# Nanobody substitutions against a polymerase beta nucleotidyltransferase domain

The target is a polymerase beta nucleotidyltransferase domain-containing protein from Campylobacterota.

Target sequence: MRLQRSEIDIIKSTLHEIIDDAKIFLFGSRTDDTKKGGDIDLFVQTRKSITLKDELKILSRMELRGIGRKIDLIIQTPQTPPQKLFETILKEGILL

Starting nanobody, numbered sequentially along its chain: EVQLQESGGGLVQAGGSLRLSCAASGSTVSDYFIGWYRQAPGKQREVVAVINRLGSTRYVDSVKGRFTISRDNAKNTVYLQMNSLKPEDTAVYYCNVISFPGGKPPEWGKGTLVTVSS

In silico complex, binder last:
Amino acid sequence: MRLQRSEIDIIKSTLHEIIDDAKIFLFGSRTDDTKKGGDIDLFVQTRKSITLKDELKILSRMELRGIGRKIDLIIQTPQTPPQKLFETILKEGILL
Amino acid sequence: EVQLQESGGGLVQAGGSLRLSCAASGSTVSDYFIGWYRQAPGKQREVVAVINRLGSTRYVDSVKGRFTISRDNAKNTVYLQMNSLKPEDTAVYYCNVISFPGGKPPEWGKGTLVTVSS
């Protein structure tokens, strides 16, 4: 796994504090075990409405709790317009 | 180390438009999660719009449908197109990096003043 267990634990606990029904997918280059370091790309599905301020709070908490790598966070809510990228993430991403 | 400089502010009448620029130097702007913020007199600086490294954009409710954040990688610049401006949009606008893991956040620039008259 390209993520350390401690990183996974921080990501899951931090997201669930604000988005308690979050389904969390890792996608992008972080799914390739031959690469080290680099960005963490997360896709989150939820039925809840999430404001931009809540999204930024999640990112800030992850950073403060020890994630030292860049995080890209994409949140899909019922109001999120469909995108082709979401289909690819759900097919090829890793559920955390 | 990325350095960001705001420009494009000015005086406009309500209903008018302005485009703000956030020019990056020292690094490639697409490597960063960038946000536009604003600070009205007597208020705290608040986020307005963001664009992540993947190009995904998000907005606060008060500007949805009126403001558009975009990125031009060839010019190493992030823009905020502001349409249908209202007097309550009057503020100093800043751009900065949103997420800054493991490092020092960049200093805030001087900002660019937008004044919307009725």

Every structure and binding outcome here is a computed prediction, and none is an experimental measurement.

## CDR2 and CDR3 along the target's strand and loop

The first trial puts tyrosine in place of the binder's Ser56, in CDR2. Predicted binding improves. Serine makes no consistent contact, whereas tyrosine lies against the target's strand residues Leu73 and Ile74 and hydrogen-bonds to the backbone of Ile75. The larger side chain probably helps by covering nonpolar surface that serine leaves unused. This design becomes the reference, the best so far, on which each trial builds until another surpasses it.

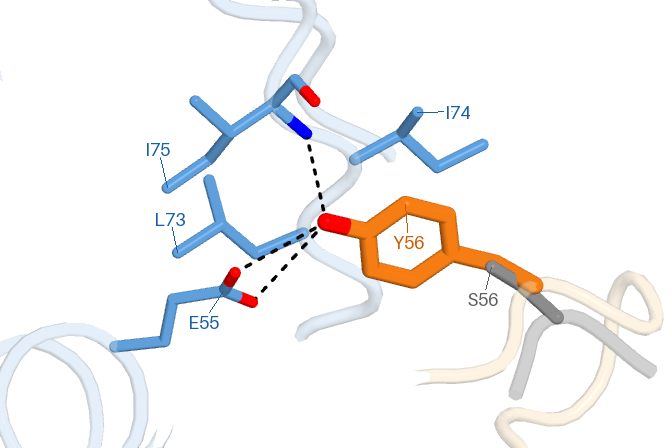
Tyrosine in place of Ser56 near the target's Leu73, Ile74 and Ile75, with the old side chain gray, the new one orange and target residues blue. Only one of the repeated predictions is pictured each time, with dashes for its possible hydrogen bonds; the text goes by what most predictions agree on, which may be fewer bonds.

With serine in place of Pro101, in CDR3, the target is expected to find the binder a looser partner. Proline rests against the target's Glu63, Gly68, Arg69 and Lys70, while serine only grazes that loop. The lost surface contact is a likely cause, and serine may also leave CDR3 more flexible. Pro101 stays.

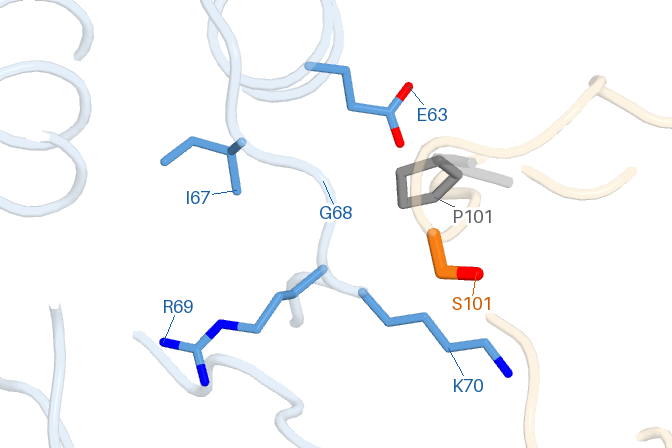
Serine in place of Pro101, with the target's Glu63, Gly68, Arg69 and Lys70.

Next comes glutamate in place of Tyr56, and predicted affinity goes down. Glutamate still reaches the target's Ile74 but gives up Leu73 and the hydrogen bond to Ile75. A new salt bridge from the binder's Glu46 to the target's Lys53 does not compensate. A charged group seems a poor exchange for a ring on this nonpolar patch, and the reference stands.

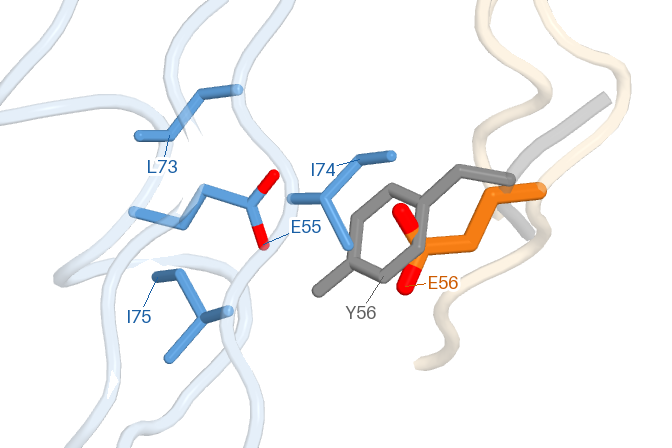
Glutamate in place of Tyr56, with the target's Glu55, Leu73, Ile74 and Ile75.

The variant with leucine in place of Arg53, in CDR2, is predicted to bind about as strongly as the reference. Arginine forms salt bridges with the target's Asp39 and Asp72. Leucine cannot, but it lies against Lys70 and Asp72, and the backbone at binder positions 53 and 54 now hydrogen-bonds to Asp72. These contacts may offset the missing charge, which shows that a prominent salt bridge can be dispensable. With no gain, Arg53 is kept.

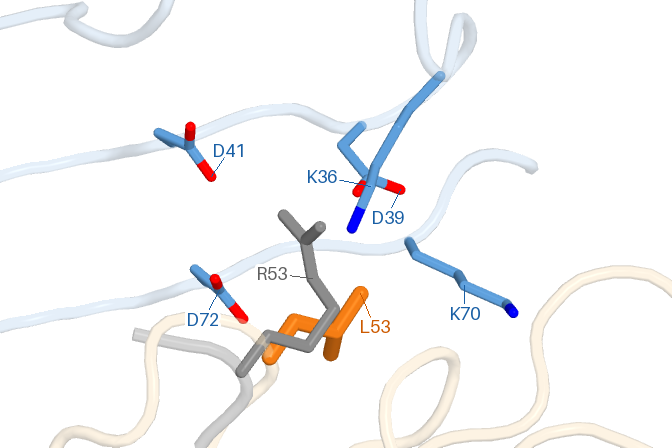
Leucine in place of Arg53, with the target's Asp39, Lys70 and Asp72.

With aspartate in place of Tyr56 and lysine in place of Tyr59, both in CDR2, modelled binding deteriorates. Aspartate touches only the target's Ile74, and the binder's Arg53 loses its salt bridge to Asp39. Position 59 scarcely reaches the target's Leu52 with either side chain. The resemblance to the glutamate trial points to position 56, although a paired change cannot prove it. Neither substitution is retained.

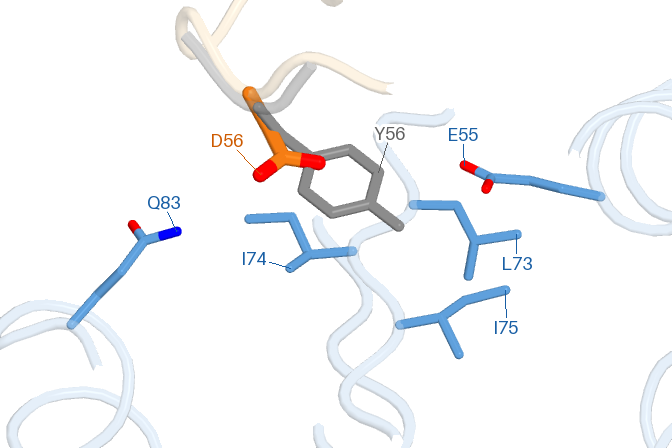
Aspartate in place of Tyr56, with the target's Leu73, Ile74 and Ile75.

## The helical face and the pocket around Phe27

Given valine in place of Phe33, in CDR1, and isoleucine in place of Phe100, in CDR3, the binder is predicted to be an essentially unchanged partner. Phe33 covers the target's helical Leu56 and Leu59, while valine only skims Ile71 and Asp72. However, the binder's Val50 now meets the target's Leu56, its Asn52 meets Asp72 and its Tyr56 meets Gln83, which may make up the difference. Position 100 remains marginal, beside the target's Glu63. The reference is unchanged.

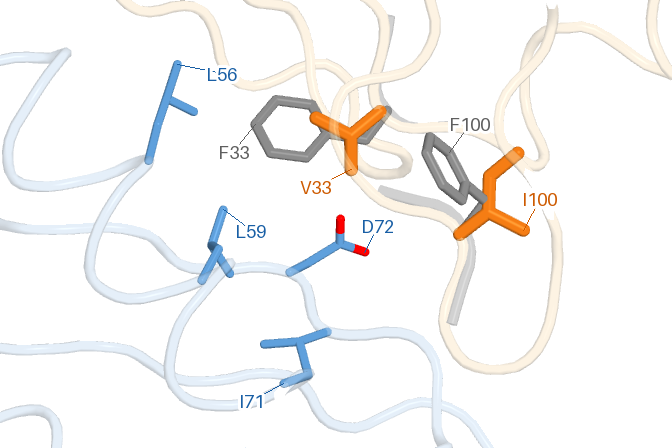
Valine in place of Phe33 and isoleucine in place of Phe100, with the target's Leu56, Leu59, Ile71 and Asp72.

Alanine in place of Leu54, in CDR2, lowers predicted affinity. Leucine fits against the target's Phe27 and Asp72, but alanine misses the ring and hardly reaches the aspartate. A methyl group is probably too small to fill this space, and new contacts from the binder's Tyr32 and Asn52 do not rescue it. Leu54 stays.

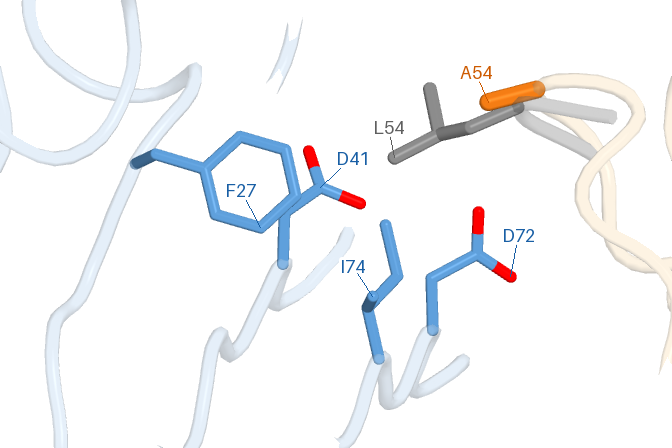
Alanine in place of Leu54, with the target's Phe27, Asp41, Asp72 and Ile74.

The CDR3 variant with leucine in place of Ser99 and proline in place of Phe100 is predicted to bind more strongly. Ser99 hydrogen-bonds to the target's Glu63, whereas leucine settles against Leu59 and Ser60 on the helix. Proline, like the phenylalanine before it, makes little contact. Elsewhere, the binder's Asn52 gains contact with Asp72, Arg53 lets go of Asp39, and Pro101 leaves Gly68 and Arg69. Leucine may add nonpolar burial while proline stiffens the loop, but their contributions cannot be separated. Both are carried forward in the new reference.

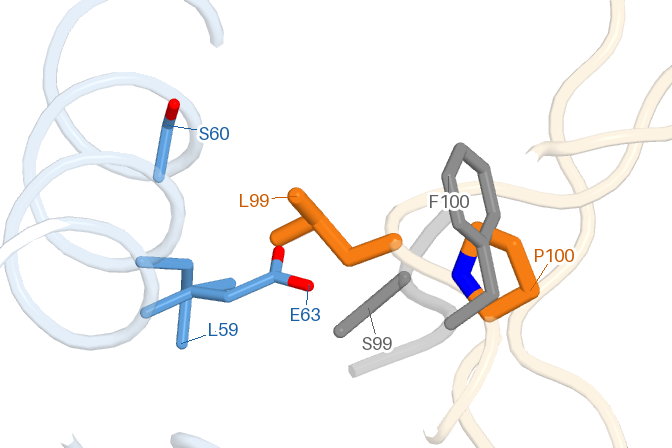
Leucine in place of Ser99 and proline in place of Phe100, with the target's Leu59, Ser60 and Glu63.

With tryptophan in place of Leu54 and threonine in place of Leu99, predicted binding deteriorates sharply. Tryptophan extends to the target's Gly28 and Leu85 and hydrogen-bonds to Asp41, but loses Ile74. Threonine keeps Leu59 and trades Ser60 for Ile71, bonding to its backbone. Meanwhile, the binder's Phe33 leaves the target's Leu56, and Arg53 loses its hold on Lys70 and the Ile71 backbone. The new contacts may come at the price of a poorer overall fit, and either substitution could be responsible. Both are dropped.

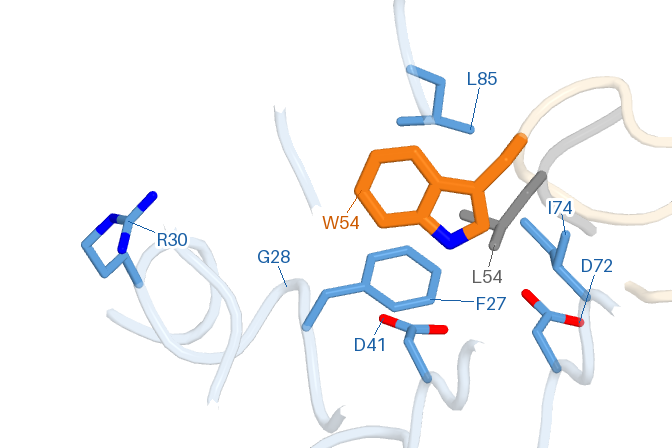
Tryptophan in place of Leu54, with the target's Phe27, Gly28, Asp41, Asp72, Ile74 and Leu85.

Leucine in place of Phe33, together with alanine in place of Pro100, is expected to give the target a looser partner. Leucine only brushes the target's Leu56 and Leu59, and position 100 stays peripheral. The binder's Arg53 regains Asp39 but loses its bond to the Ile71 backbone. Since the earlier valine variant holds level, a smaller residue at 33 is not a sufficient explanation, and losing the proline may matter too. The reference stands.

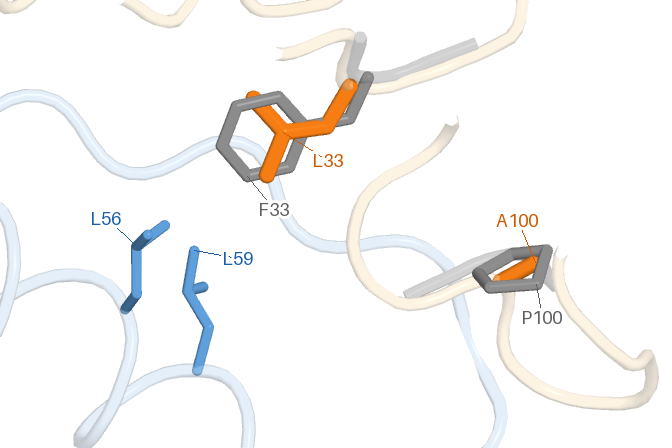
Leucine in place of Phe33 and alanine in place of Pro100, with the target's Leu56 and Leu59.

## Around Asp72, Glu55 and the neighboring helix

With aspartate in place of Asn52, in CDR2, predicted affinity falls steeply. The neutral asparagine sits against the target's Asp72. Aspartate has nearly the same shape but brings a negative charge next to another, and the backbone hydrogen bond from the binder's Arg53 to Asp72 disappears. Charge repulsion is the likeliest explanation, and Asn52 is kept.

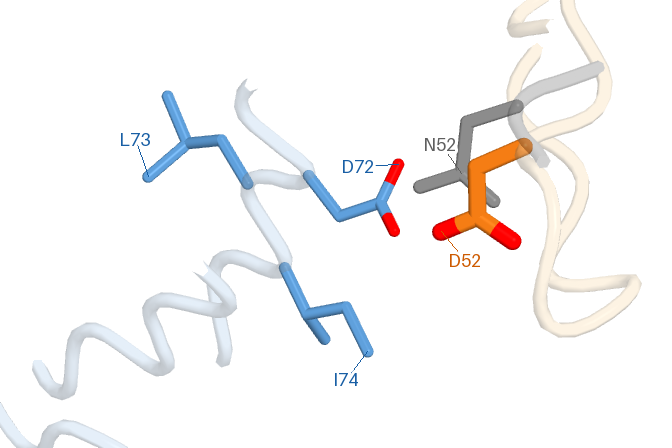
Aspartate in place of Asn52, with the target's Asp72, Leu73 and Ile74.

The variant with tyrosine in place of Phe33 and isoleucine in place of Thr57, in CDR2, is expected to bind less strongly. Tyrosine keeps the target's Leu59 but loses Leu56, and neither residue at 57 makes a lasting contact. The binder's Tyr56 gains a hydrogen bond to Glu55, while Asn52 and the Arg53 backbone disengage from Asp72. The added hydroxyl may sit poorly among the helix leucines, though an indirect effect from position 57 remains possible. Neither substitution is adopted.

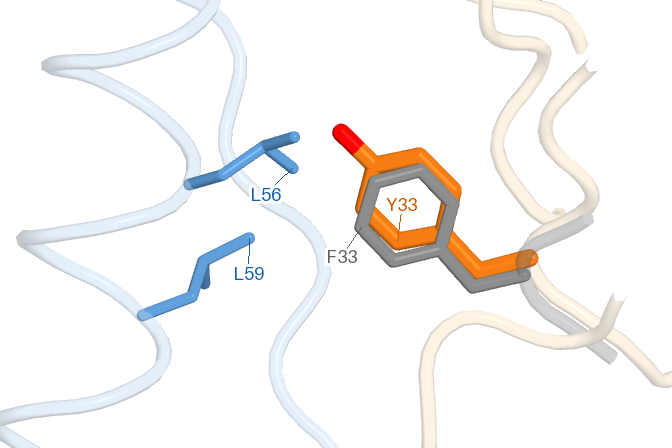
Tyrosine in place of Phe33, with the target's Leu56 and Leu59.

After arginine goes in place of Tyr56 and asparagine in place of Pro100, modelled binding deteriorates greatly. Arginine keeps the target's Ile74, forms a salt bridge with Glu55, and bonds to the backbone of Leu73 instead of Ile75. Asparagine makes only glancing contact with Glu63 and Lys70, and the binder's Asn52 leaves Asp72. These contacts alone do not explain so large a drop, which could reflect the missing aromatic ring, a looser CDR3 or both. The pair is discarded.

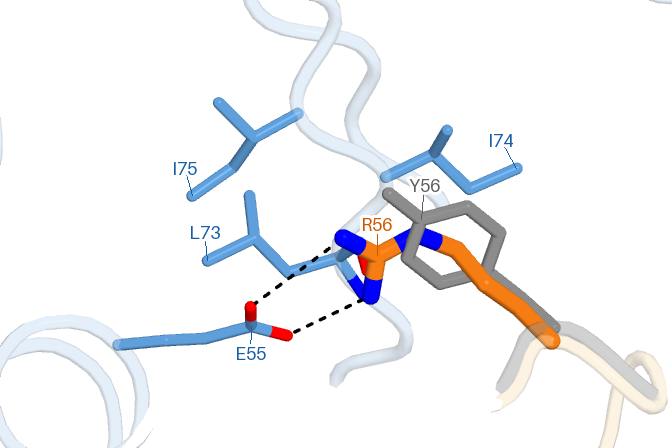
Arginine in place of Tyr56, with the target's Glu55, Leu73, Ile74 and Ile75.

With threonine in place of Ser30, in CDR1, and lysine in place of Arg58, in CDR2, the binder is predicted to be a looser partner. Position 30 stays clear of the target. Lysine preserves arginine's salt bridge to the target's Glu55 and its hydrogen bond to the Ile50 backbone, and also touches Thr51 and Leu52. Apart from the binder's Asn52 leaving Asp72, the contacts offer little explanation. Ser30 and Arg58 remain.

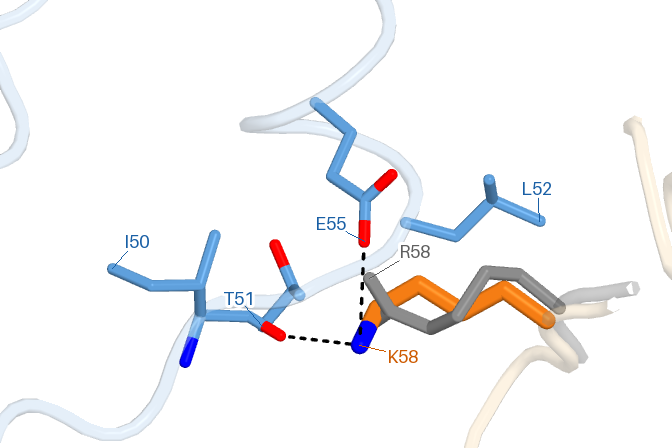
Lysine in place of Arg58, with the target's Ile50, Thr51, Leu52 and Glu55.

Tyrosine in place of Leu99 sends predicted affinity far down. The ring keeps the target's Leu59, leaves Ser60 and reaches across to Glu63, Lys70 and Ile71. At the same time, the binder's Asn52 loses Asp72, and Arg53 loses hydrogen bonds involving the Ile71 backbone and Asp72. A bulky residue here seems to push CDR2 off the strand, so Leu99 stays.

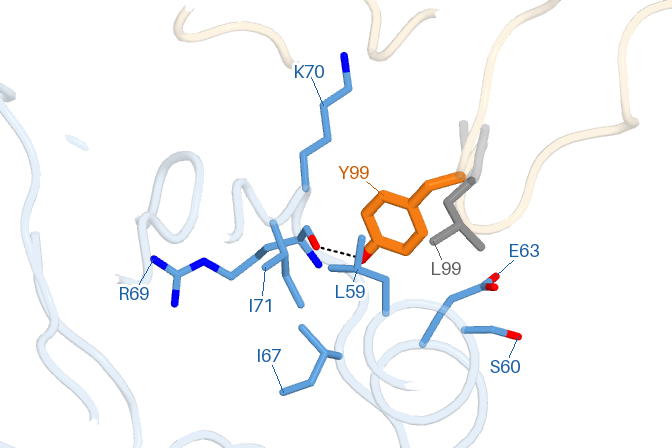
Tyrosine in place of Leu99, with the target's Leu59, Ser60, Glu63, Lys70 and Ile71.

## The strand and its flanking loops

The variant with aspartate in place of Arg53 is predicted to bind far less strongly. In the reference, arginine lies along the target's Lys70 despite their shared charge, bonds to the Ile71 backbone and forms a salt bridge with Asp72. The aspartate variant yields no reliable bound structure, so its contacts cannot be read. Because neutral leucine is tolerated in the earlier design, the likely problem is negative charge near the target's Asp39 and Asp72. Arg53 is retained.

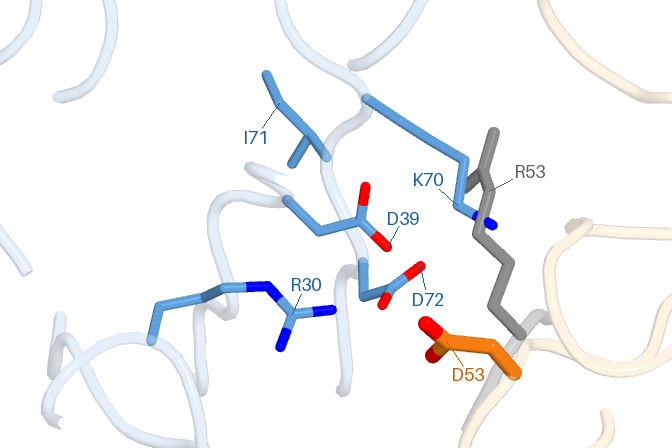
Aspartate in place of Arg53, with the target's Asp39, Lys70, Ile71 and Asp72.

With lysine in place of Tyr56, predicted binding deteriorates markedly. Lysine touches the target's Ile74 but makes no hydrogen bond to Ile75. Single substitutions of either charge have now fared poorly here, which suggests that the patch prefers a broad, uncharged ring. The reference keeps tyrosine.

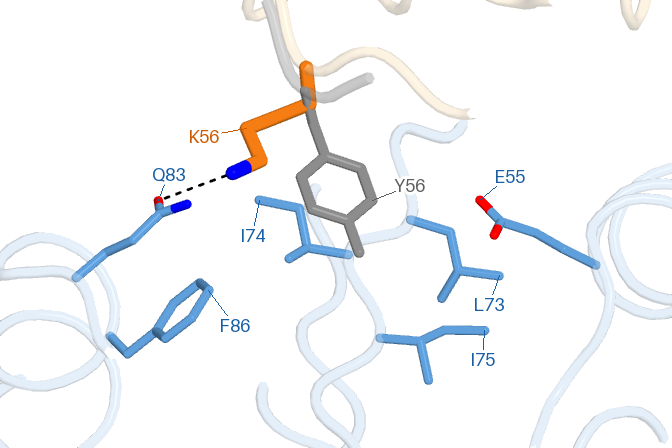
Lysine in place of Tyr56, with the target's Glu55, Leu73, Ile74 and Ile75.

With tryptophan in place of both Tyr56 and Pro101, the target is expected to find the binder a roughly unchanged partner. Trp56 gives up the bond to the target's Ile75 but spreads over Ile74, Thr80, Gln83 and Phe86. Where Pro101 touches only Lys70, Trp101 extends from Leu59 and Glu63 across Gly68 to Ile71, with hydrogen bonds to Glu63 and the Arg69 backbone. The binder's Arg53 trades its Ile71 bond for a salt bridge to Asp39. The wider footprint brings no net gain, and one substitution could be masking the other. Neither is carried forward.

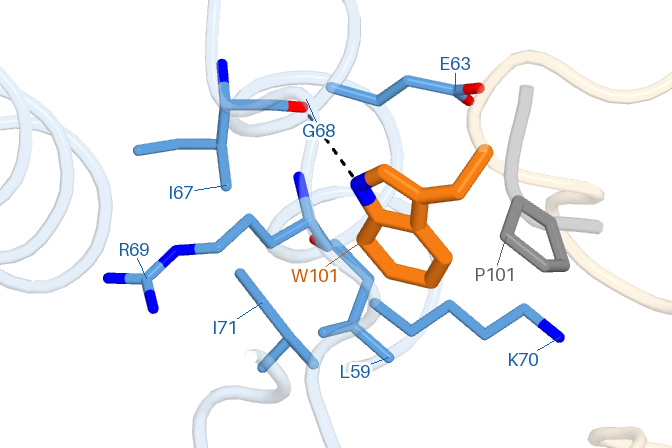
Tryptophan in place of Pro101, with the target's Leu59, Glu63, Gly68, Arg69, Lys70 and Ile71.

## The assembled interface

The best design overall carries tyrosine in place of Ser56, leucine in place of Ser99 and proline in place of Phe100. It is predicted to bind far better than the starting nanobody, with a confidently modelled interface.

Final sequence: EVQLQESGGGLVQAGGSLRLSCAASGSTVSDYFIGWYRQAPGKQREVVAVINRLGYTRYVDSVKGRFTISRDNAKNTVYLQMNSLKPEDTAVYYCNVILPPGGKPPEWGKGTLVTVSS

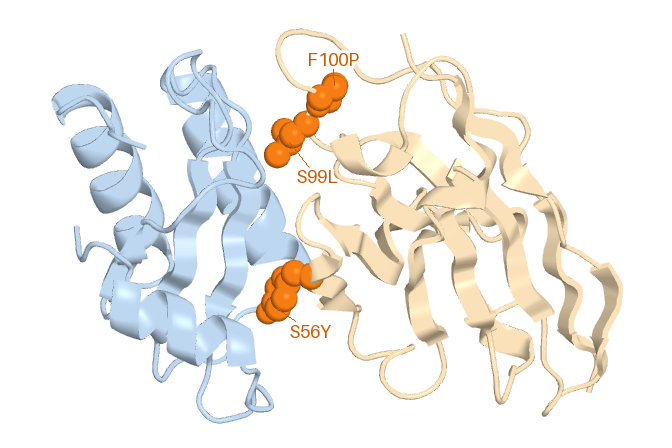
The whole final complex, with the target pale blue, the binder pale orange and side chains that differ from the start as orange spheres.

Along the target's strand, the predictions favor an uncharged aromatic residue at binder position 56, covering Ile74. Tyrosine has the clearest support, and tryptophan holds level in a paired change. Position 54 suits a medium-sized hydrophobic side chain such as leucine against Phe27. Beside Asp72, the predictions favor neutral asparagine at 52 and arginine at 53, where leucine also serves. Arg58 is the preferred partner for the target's Glu55 and Ile50 backbone.

On the helical face, the predictions favor nonpolar cover for the target's Leu52, Leu56 and Leu59. It comes from the binder's Phe33 and Leu99 and from its valines at 47, 50 and 60, three positions these trials leave untested. Pro100 accompanies the gain with Leu99 despite making little contact, and position 101 does better with proline than with serine.

The predictions argue against negative charge at binder positions 52 and 53, either charge at 56, a very small residue at 54 and a bulky ring at 99. Above all, they favor side chains that fit while leaving CDR2 seated against the target's Ile71 and Asp72, over those that merely touch more of the surface.